# Shaping a minibinder for the iron donor protein CyaY

A tryptophan lies on the β-sheet of the iron donor protein CyaY from Acidithiobacillaceae, among small hydrophobic side chains and a rim of polar and acidic ones. A 90-residue minibinder is modelled with two helices across this surface. Nothing here is measured: every structure and outcome comes from computational prediction.

Target sequence: MTQNSFAVTVENTLNTLMEQVEEVAPEVEGDLVDSVLTLLLPDDSQIIINRQEAVRQIWLACSDGPARFDQVGEAWLDSQSHESLHAAVARLLGKRLGRSIVLG

Starting binder: NLEGGGTPKERLRRRLEKKADKPLNKLEKVIDKPADKVNEVAFDLAEYLSPKEKDKLFRIMRKELKKLGKIMREPMEELYKLVDKIVEAN

Predicted starting complex, target first:
Amino acid sequence: MTQNSFAVTVENTLNTLMEQVEEVAPEVEGDLVDSVLTLLLPDDSQIIINRQEAVRQIWLACSDGPARFDQVGEAWLDSQSHESLHAAVARLLGKRLGRSIVLG
Amino acid sequence: NLEGGGTPKERLRRRLEKKADKPLNKLEKVIDKPADKVNEVAFDLAEYLSPKEKDKLFRIMRKELKKLGKIMREPMEELYKLVDKIVEAN
């Protein structure tokens, strides 16, 4: 079976997410280094999104509480709520920016 | 055939980079375990914290994860600088 490593898959996912955020919310500063994506909002809050290799998940950390995402096909879904990673980020950004955010 | 196209120096570069990739991939896998642990500890502790304390904790988590990434990146950069020097010398 020929696939990208999990690290590469996550890096590509986070890079695409960062580009989409920058497009719809230019006031958010994105930084992606070594599979750690940081979204810095104008109120100084942060959303940190990174790789958990052992369980093959993407983990999201912010003051609203952590979330964990499983890969399901091309999508990444919250292991509890089944909310997509993009929907979760859009919701969190929208809450903090006070306007509707749509990603993806 | 090993020629893949390109100039002789370009072929040498590709060969050397391919040889370097294997040990660098092994090093990356060694770093994954402590990175996972940093995540786990932060997420476990967050359960007991206020939103402000979580923010501070996750900033610390981010810093530690970046330190681990740097441990991998610096040797990789130095090895690829060495490849550059070998290619230019040959």
């Amino acid at each position: 079976m020929t696939q990208n490593s999990f690290a590469v898959t996550v890096e590509n996912t986070l890079n695409t997410l960062m580009e989409q955020v920058e497009e719809v919310a230019p006031e958010v500063e994105g930084d992606l280094v070594d599979s750690v994506l940081t979204l810095l909002l104008p109120d100084d809050s942060q959303i940190i999104i990174n790789r958990q290799e052992a369980v093959r998940q993407i983990w999201l950390a912010c003051s609203d509480g952590p979330a964990r995402f499983d890969q399901v096909g091309e999508a990444w879904l919250d292991s509890q709520s089944h909310e997509s990673l993009h929907a979760a980020v859009a919701r969190l950004l929208g809450k903090r920016l006070g306007r509707s955010i749509v990603l993806g | 055939n090993l020629e893949g196209g390109g100039t002789p120096k370009e072929r040498l570069r590709r060969r050397l980079e391919k040889k370097a990739d294997k040990p660098l991939n092994k090093l990356e896998k060694v770093i994954d375990k402590p990175a996972d642990k940093v995540n786990e500890v932060a997420f476990d502790l967050a359960e007991y914290l206020s939103p402000k304390e979580k923010d501070k904790l996750f900033r610390i988590m981010r810093k530690e994860l970046k330190k681990l990434g740097k441990i991998m990146r610096e040797p990789m950069e130095e090895l690829y600088k060495l490849v550059d020097k070998i290619v230019e010398a040959n």

Each round alters the incumbent, the best design so far. Substituted residues always belong to the binder, and the residues they touch belong to the target.

## Round 1

What comes of leucine in place of Glu28, valine in place of Phe43, isoleucine in place of Pro51 and glycine in place of Asp55? Phe43 rests against target Trp59, Ala61, Pro66 and Arg68, Pro51 meets Ser63, and both acids only graze CyaY.

The variant is a far poorer predicted binder, with no reliable placement. Losing the broad phenyl ring is a plausible cause, though not an isolated one.

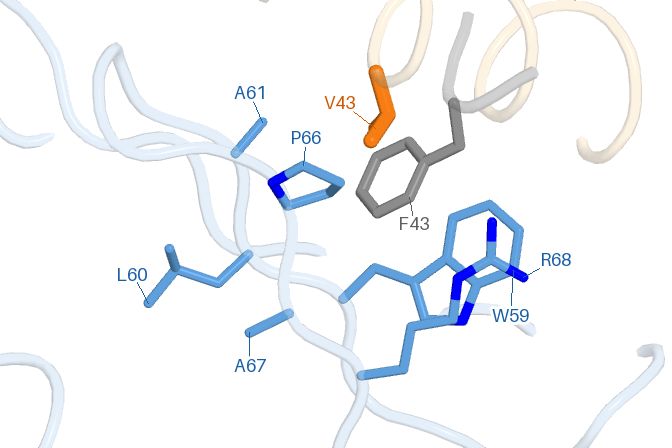
Valine (orange) in place of Phe43 (gray), with target residues including Trp59, Ala61 and Arg68 in blue. Only one of the repeated predictions is pictured each time, with dashes for its possible hydrogen bonds; the description keeps to bonds found in a majority of the models.

## Round 2

How does the binder fare with lysine in place of Glu40 and aspartate in place of Pro51? The originals lean on target Trp59 and Ser63, respectively.

The modelled interaction gets much weaker. No dependable complex emerges to show which charge change matters.

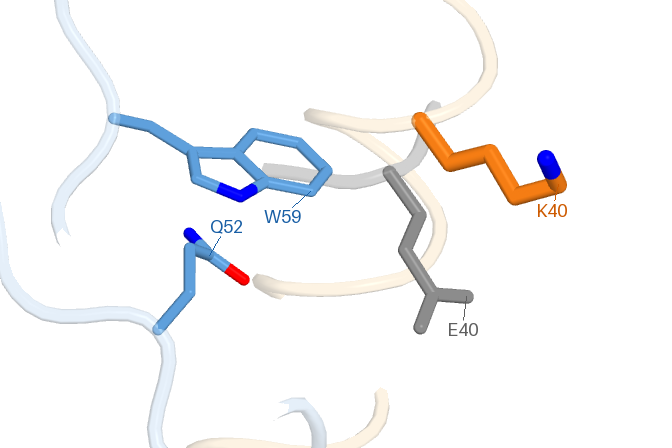
Lysine in place of Glu40, near target Gln52 and Trp59.

## Round 3

What about lysine in place of Asp36 and tryptophan in place of Phe58? Asp36 hydrogen-bonds to target Gln52 and the backbone of Glu53 and Ala54, while Phe58 covers Ala61 and Cys62.

The pair is expected to hurt badly, and the docking becomes uncertain. Lysine cannot accept hydrogen bonds from backbone amides as aspartate can, and tryptophan may be too bulky.

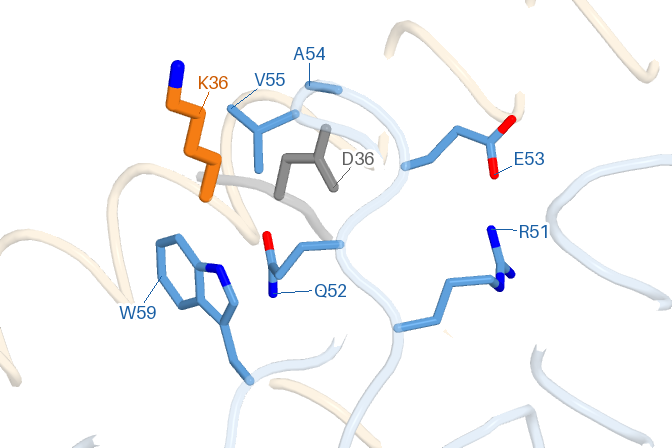
Lysine in place of Asp36, beside target Gln52, Glu53 and Ala54.

## Round 4

What follows from tyrosine in place of Glu40 and threonine in place of Leu65? Glu40 touches target Trp59, and Leu65 lies against Val36 and Asn50.

Predicted binding is far worse, without a trustworthy pose. Threonine may cover Val36 poorly, but the tyrosine could equally be responsible.

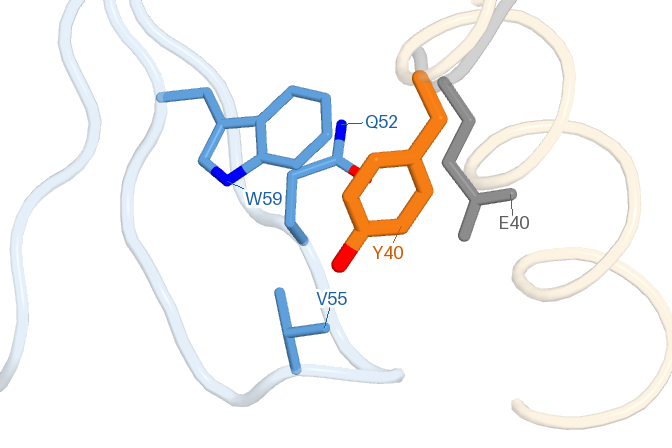
Tyrosine in place of Glu40, near target Gln52, Val55 and Trp59.

## Round 5

What does leucine in place of Lys66 do? The lysine forms a salt bridge with target Asp31.

It gives a better predicted binder, which becomes the incumbent. Leu66 settles against target Val33 and Val36, suggesting that covering these hydrophobic side chains is worth more here than the ion pair.

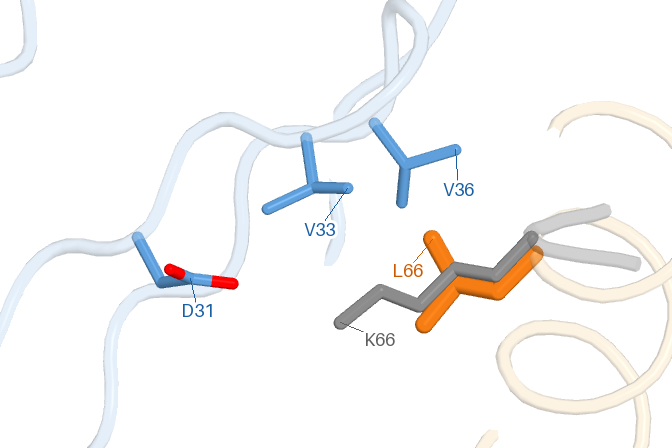
Leucine in place of Lys66, with target Asp31, Val33 and Val36.

## Round 6

Does histidine in place of Met61 matter? The methionine only brushes target Ile48, Asn50 and Ala61.

Predicted binding is about the same, so the incumbent stays. His61 also makes only glancing contact, which may explain the tolerance. Elsewhere, binder Asn39 gains a hydrogen bond to Gln52 and binder Arg59 a salt bridge to Asp44, while Glu40 leaves target Trp59.

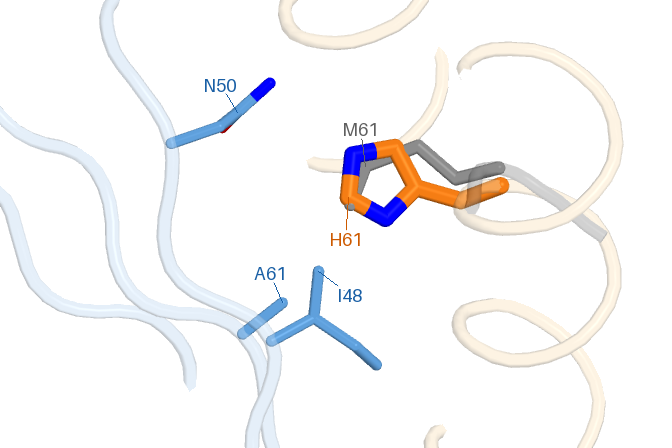
Histidine in place of Met61, near target Ile48, Asn50 and Ala61.

## Round 7

What happens with asparagine in place of Glu40, aspartate in place of Pro51, serine in place of Lys54 and threonine in place of Asp55? Glu40 meets target Trp59, and the others touch the loop around Ser63, Asp55 only faintly.

The design is predicted to bind far worse and cannot be placed with confidence. Disturbed packing along that loop may contribute.

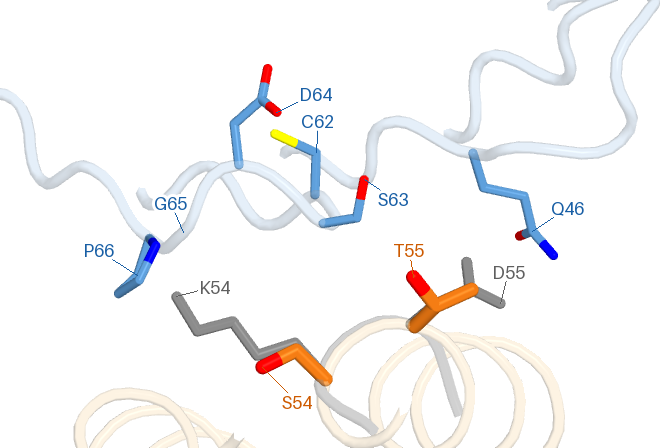
Serine in place of Lys54 and threonine in place of Asp55, by target Gln46, Ser63 and Gly65.

## Round 8

What is the effect of lysine in place of Asp36 and threonine in place of Glu40? Asp36 hydrogen-bonds along target Gln52 to Ala54, and Glu40 rests on Trp59.

The modelled interaction weakens greatly. Lys36 lies against Ala54 and Val55 without those bonds, Thr40 scarcely reaches Trp59, and binder Pro51, Lys54 and Leu65 lose contacts. Round 3 shares this lysine, making the missing aspartate the likelier culprit.

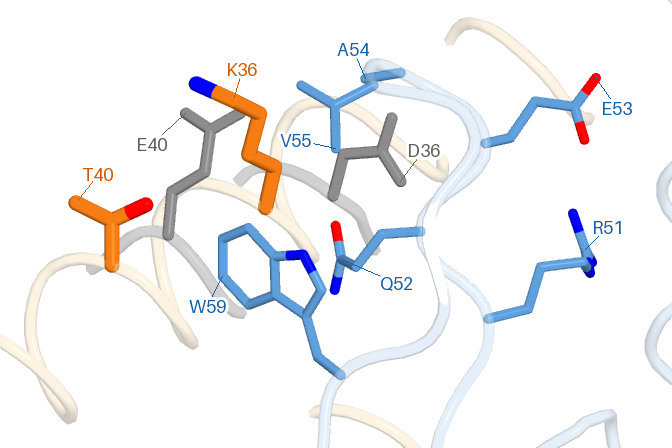
Lysine in place of Asp36 and threonine in place of Glu40, with target Gln52, Ala54, Val55 and Trp59.

## Round 9

How about serine in place of Pro8, phenylalanine in place of Leu27, lysine in place of Arg59 and valine in place of Leu66? The first two have no steady partner. Arg59 engages the backbone of target Asp44 and touches Gln46, while Leu66 covers Val33 and Val36.

A much poorer predicted binder results, with no settled pose. Shorter reach at positions 59 and 66 is one possible reason.

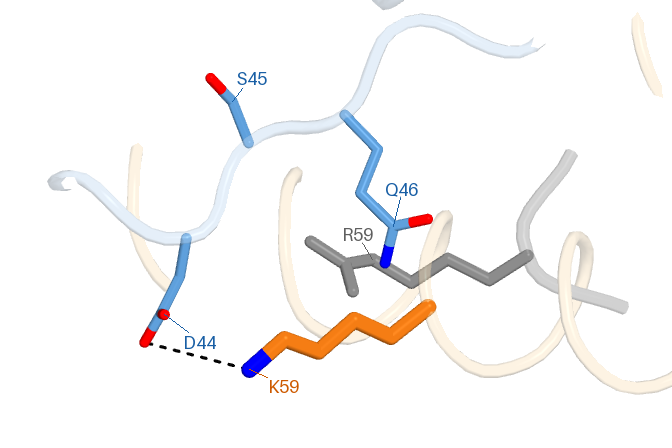
Lysine in place of Arg59, near target Asp44, Ser45 and Gln46.

## Round 10

What results from aspartate in place of Glu40, tyrosine in place of Phe58, phenylalanine in place of Leu66 and methionine in place of Lys70? In order, the originals touch target Trp59, Ala61 and Cys62, Val33 and Val36, and, faintly, Asp34.

Together they are expected to hurt greatly. The arrangement is too uncertain to reveal why.

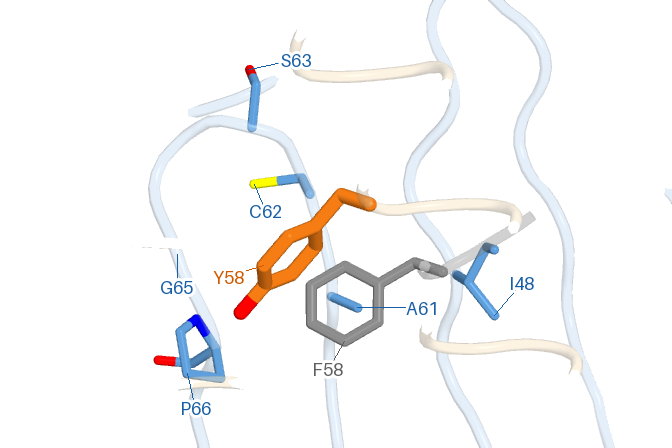
Tyrosine in place of Phe58, near target Ile48, Ala61 and Cys62.

## Round 11

What does leucine in place of Phe58 do alone? The ring lies over target Ala61 and Cys62.

Predicted binding falls sharply, and no reliable pose remains. The broad, flat ring probably fills the space above these small residues better than leucine can.

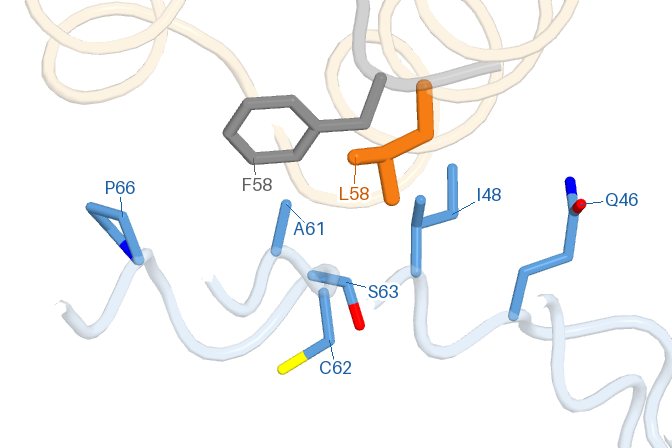
Leucine in place of Phe58, with target Ile48, Ala61 and Cys62.

## Round 12

What about methionine in place of Phe43 with tyrosine in place of Phe58? The two rings share target Ala61, one beside Trp59 and the other beside Cys62.

This variant is predicted to bind much worse, and its position is unresolved. Methionine's flexibility or the cost of burying tyrosine's hydroxyl could be responsible.

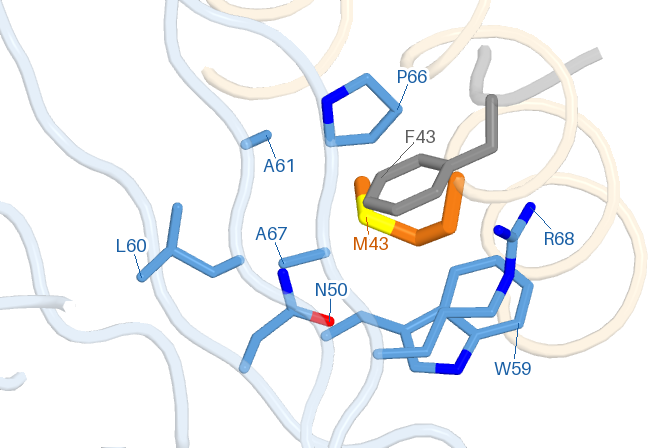
Methionine in place of Phe43, laid onto the incumbent's pose, near target Trp59, Ala61 and Arg68.

## Round 13

How do leucine in place of Asp36, glutamine in place of Phe43, methionine in place of Phe58 and valine in place of Arg62 fare? Asp36 bonds along target Gln52 to Ala54, both rings meet Ala61, and Arg62 hydrogen-bonds to Thr38 while lying on Ile48.

The modelled interaction is far weaker, with no credible docking. Several anchors probably go at once, and their shares cannot be separated.

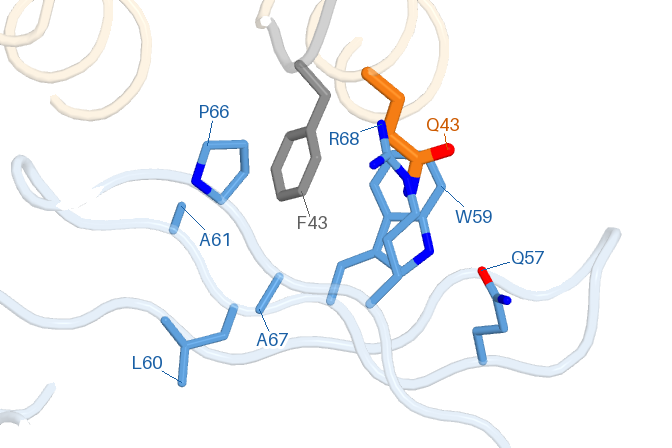
Glutamine in place of Phe43, laid onto the incumbent's pose, near target Trp59, Pro66 and Arg68.

## Round 14

What changes with lysine in place of Ala35 and arginine in place of Glu78? Neither original has a steady target contact.

The pair is expected to help, and both join the incumbent. Arg78 has no lasting partner and Lys35 sits near the like-charged target Arg51, so the contacts do not explain the gain.

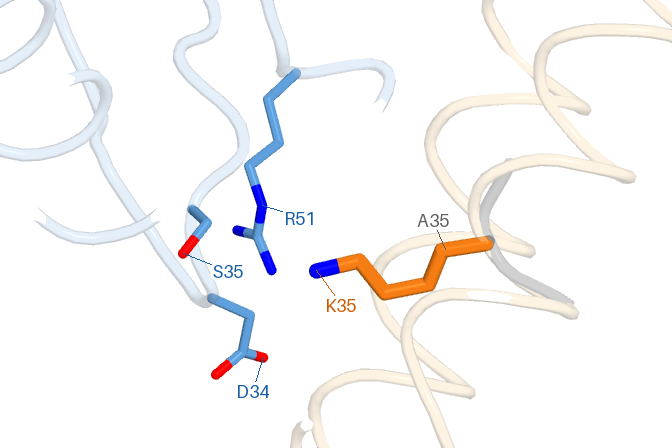
Lysine in place of Ala35, near target Asp34, Ser35 and Arg51.

## Round 15

What comes of glutamine in place of Glu28, arginine in place of Pro34, threonine in place of Glu40 and histidine in place of Arg59? Glu28 grazes target Ala7 and Arg51, Pro34 lacks a partner, Glu40 touches Trp59, and Arg59 engages Asp44 and Gln46.

The modelled interaction gets stronger, and all four are carried forward. Thr40 hydrogen-bonds to Gln52 and His59 to Gln46, Gln28 meets Met1, and Arg34 stays free. Binder Met72 and Tyr80 also reach Met1, while Lys35 trades its closeness to Arg51 for a bond to the Asp34 backbone. Better polar pairing may be the reason, though no single substitution can claim it.

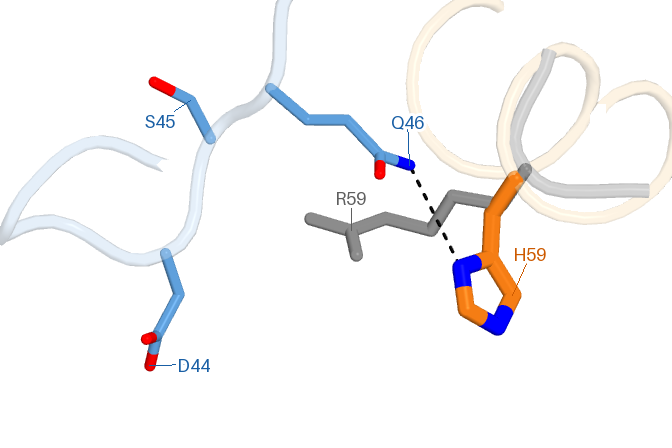
Histidine in place of Arg59, with target Asp44, Ser45 and Gln46.

## Round 16

What does glutamate in place of Met76 bring? The methionine rests on target Met1.

Predicted binding is essentially unchanged, and the incumbent keeps Met76. Glu76 makes no steady contact, suggesting that this touch at the chain end contributes little.

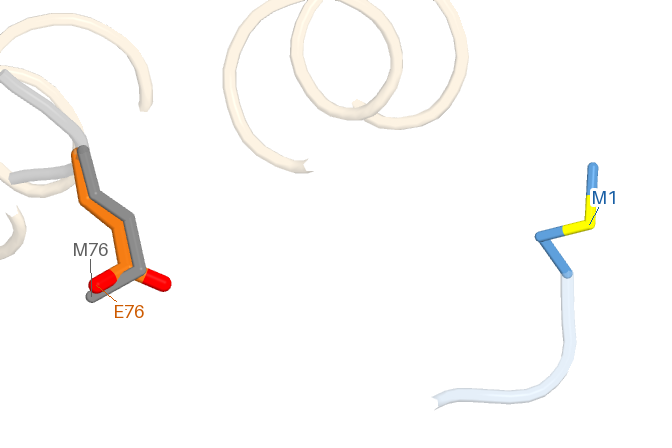
Glutamate in place of Met76, near target Met1.

## Round 17

What follows from aspartate in place of Asn25, glutamine in place of Lys54, leucine in place of Phe58 and proline in place of Arg73? Asn25 skims the target's N-terminus, Lys54 meets Ser63 and Gly65, Phe58 covers Ala61 and Cys62, and Arg73 pairs with Asp34.

This is a far poorer predicted binder. Leu58 touches Ile48, Ala61 and Cys62, but Gln54 only grazes the loop and binder Asp36 loses its bond to Gln52. The Arg73 salt bridge goes, although binder Lys35 picks up Asp34. Round 11 implicates the leucine, and proline may also distort the helix.

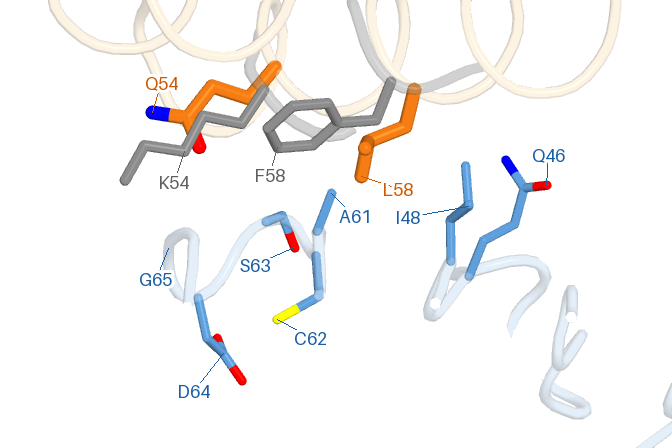
Leucine in place of Phe58 and glutamine in place of Lys54, by target Ile48, Ala61, Cys62 and Ser63.

## Round 18

How does isoleucine in place of Phe58 fare over target Ala61 and Cys62, which the ring covers?

It is predicted to bind worse. Ile58 keeps both partners and adds Ile48, and binder Asn39 gains a bond to Gln52, but Pro51 slips off target Ser63. Shape seems to matter here beyond hydrophobicity.

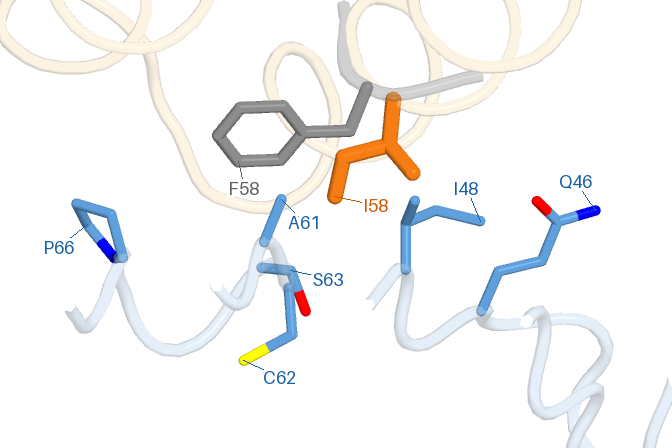
Isoleucine in place of Phe58, with target Ile48, Ala61 and Cys62.

## Round 19

What happens with phenylalanine in place of both Met61 and Leu65? They lie against target Ile48 and Val36, respectively.

The modelled interaction becomes much weaker. Phe65 meets Val36 and Asn50, but Phe61 finds no steady partner. Binder Asn39 gains hydrogen bonds, while Lys35 again nears target Arg51. The two rings may be too bulky for the helix to seat well.

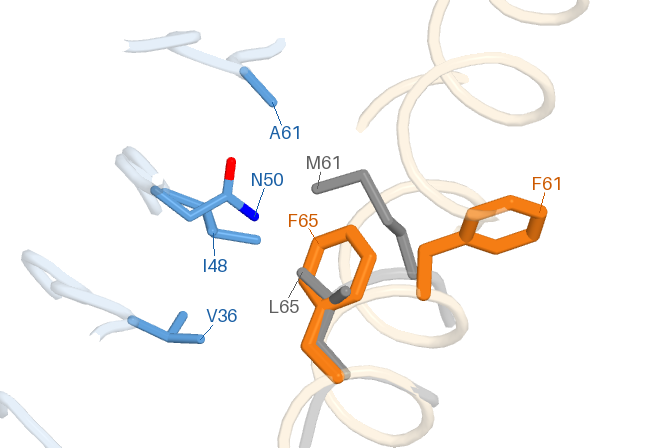
Phenylalanine in place of Met61 and Leu65, near target Val36, Ile48 and Asn50.

## What does CyaY want from a binder?

The best design comes from round 15 and is predicted to bind far better than the start. It carries the substituted residues Gln28, Arg34, Lys35, Thr40, His59, Leu66 and Arg78.

Final binder: NLEGGGTPKERLRRRLEKKADKPLNKLQKVIDKRKDKVNTVAFDLAEYLSPKEKDKLFHIMRKELLKLGKIMREPMERLYKLVDKIVEAN

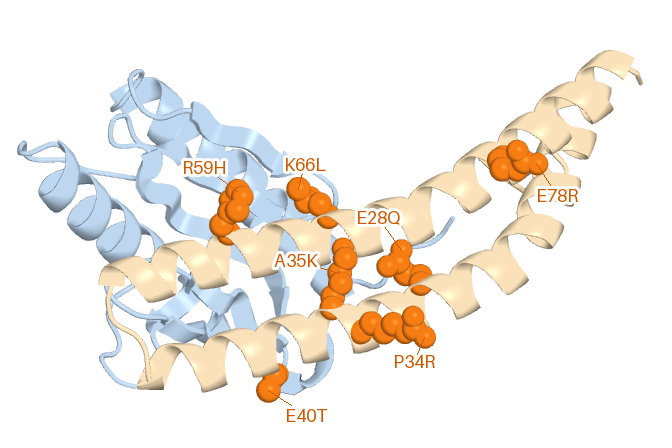
The final complex, with the target pale blue, the binder pale orange and side chains that differ from the start as orange spheres.

The predictions favor a closely fitted hydrophobic centre. The clearest evidence is for binder Phe58 over target Ala61 and Cys62, and for leucine rather than lysine at position 66, against Val33 and Val36. Binder Phe43 beside the target's Trp59 and Leu65 on Val36 also look worth keeping, though they change only alongside other positions.

Around that centre, the favored design uses short polar side chains, Asp36, Asn39 and Thr40, to hydrogen-bond along target Asn50 to Ala54. Binder His59 bonds to Gln46, and binder Asp32, Arg62 and Arg73 pair with target Arg51, Asp31 and Asp34, respectively. Binder positions 61 and 76 each tolerate a polar replacement.

The predictions disfavor leucine or isoleucine at binder position 58. With less certainty about individual causes, they also argue against lysine at 36, losing the ring at 43, and placing rings at both 61 and 65.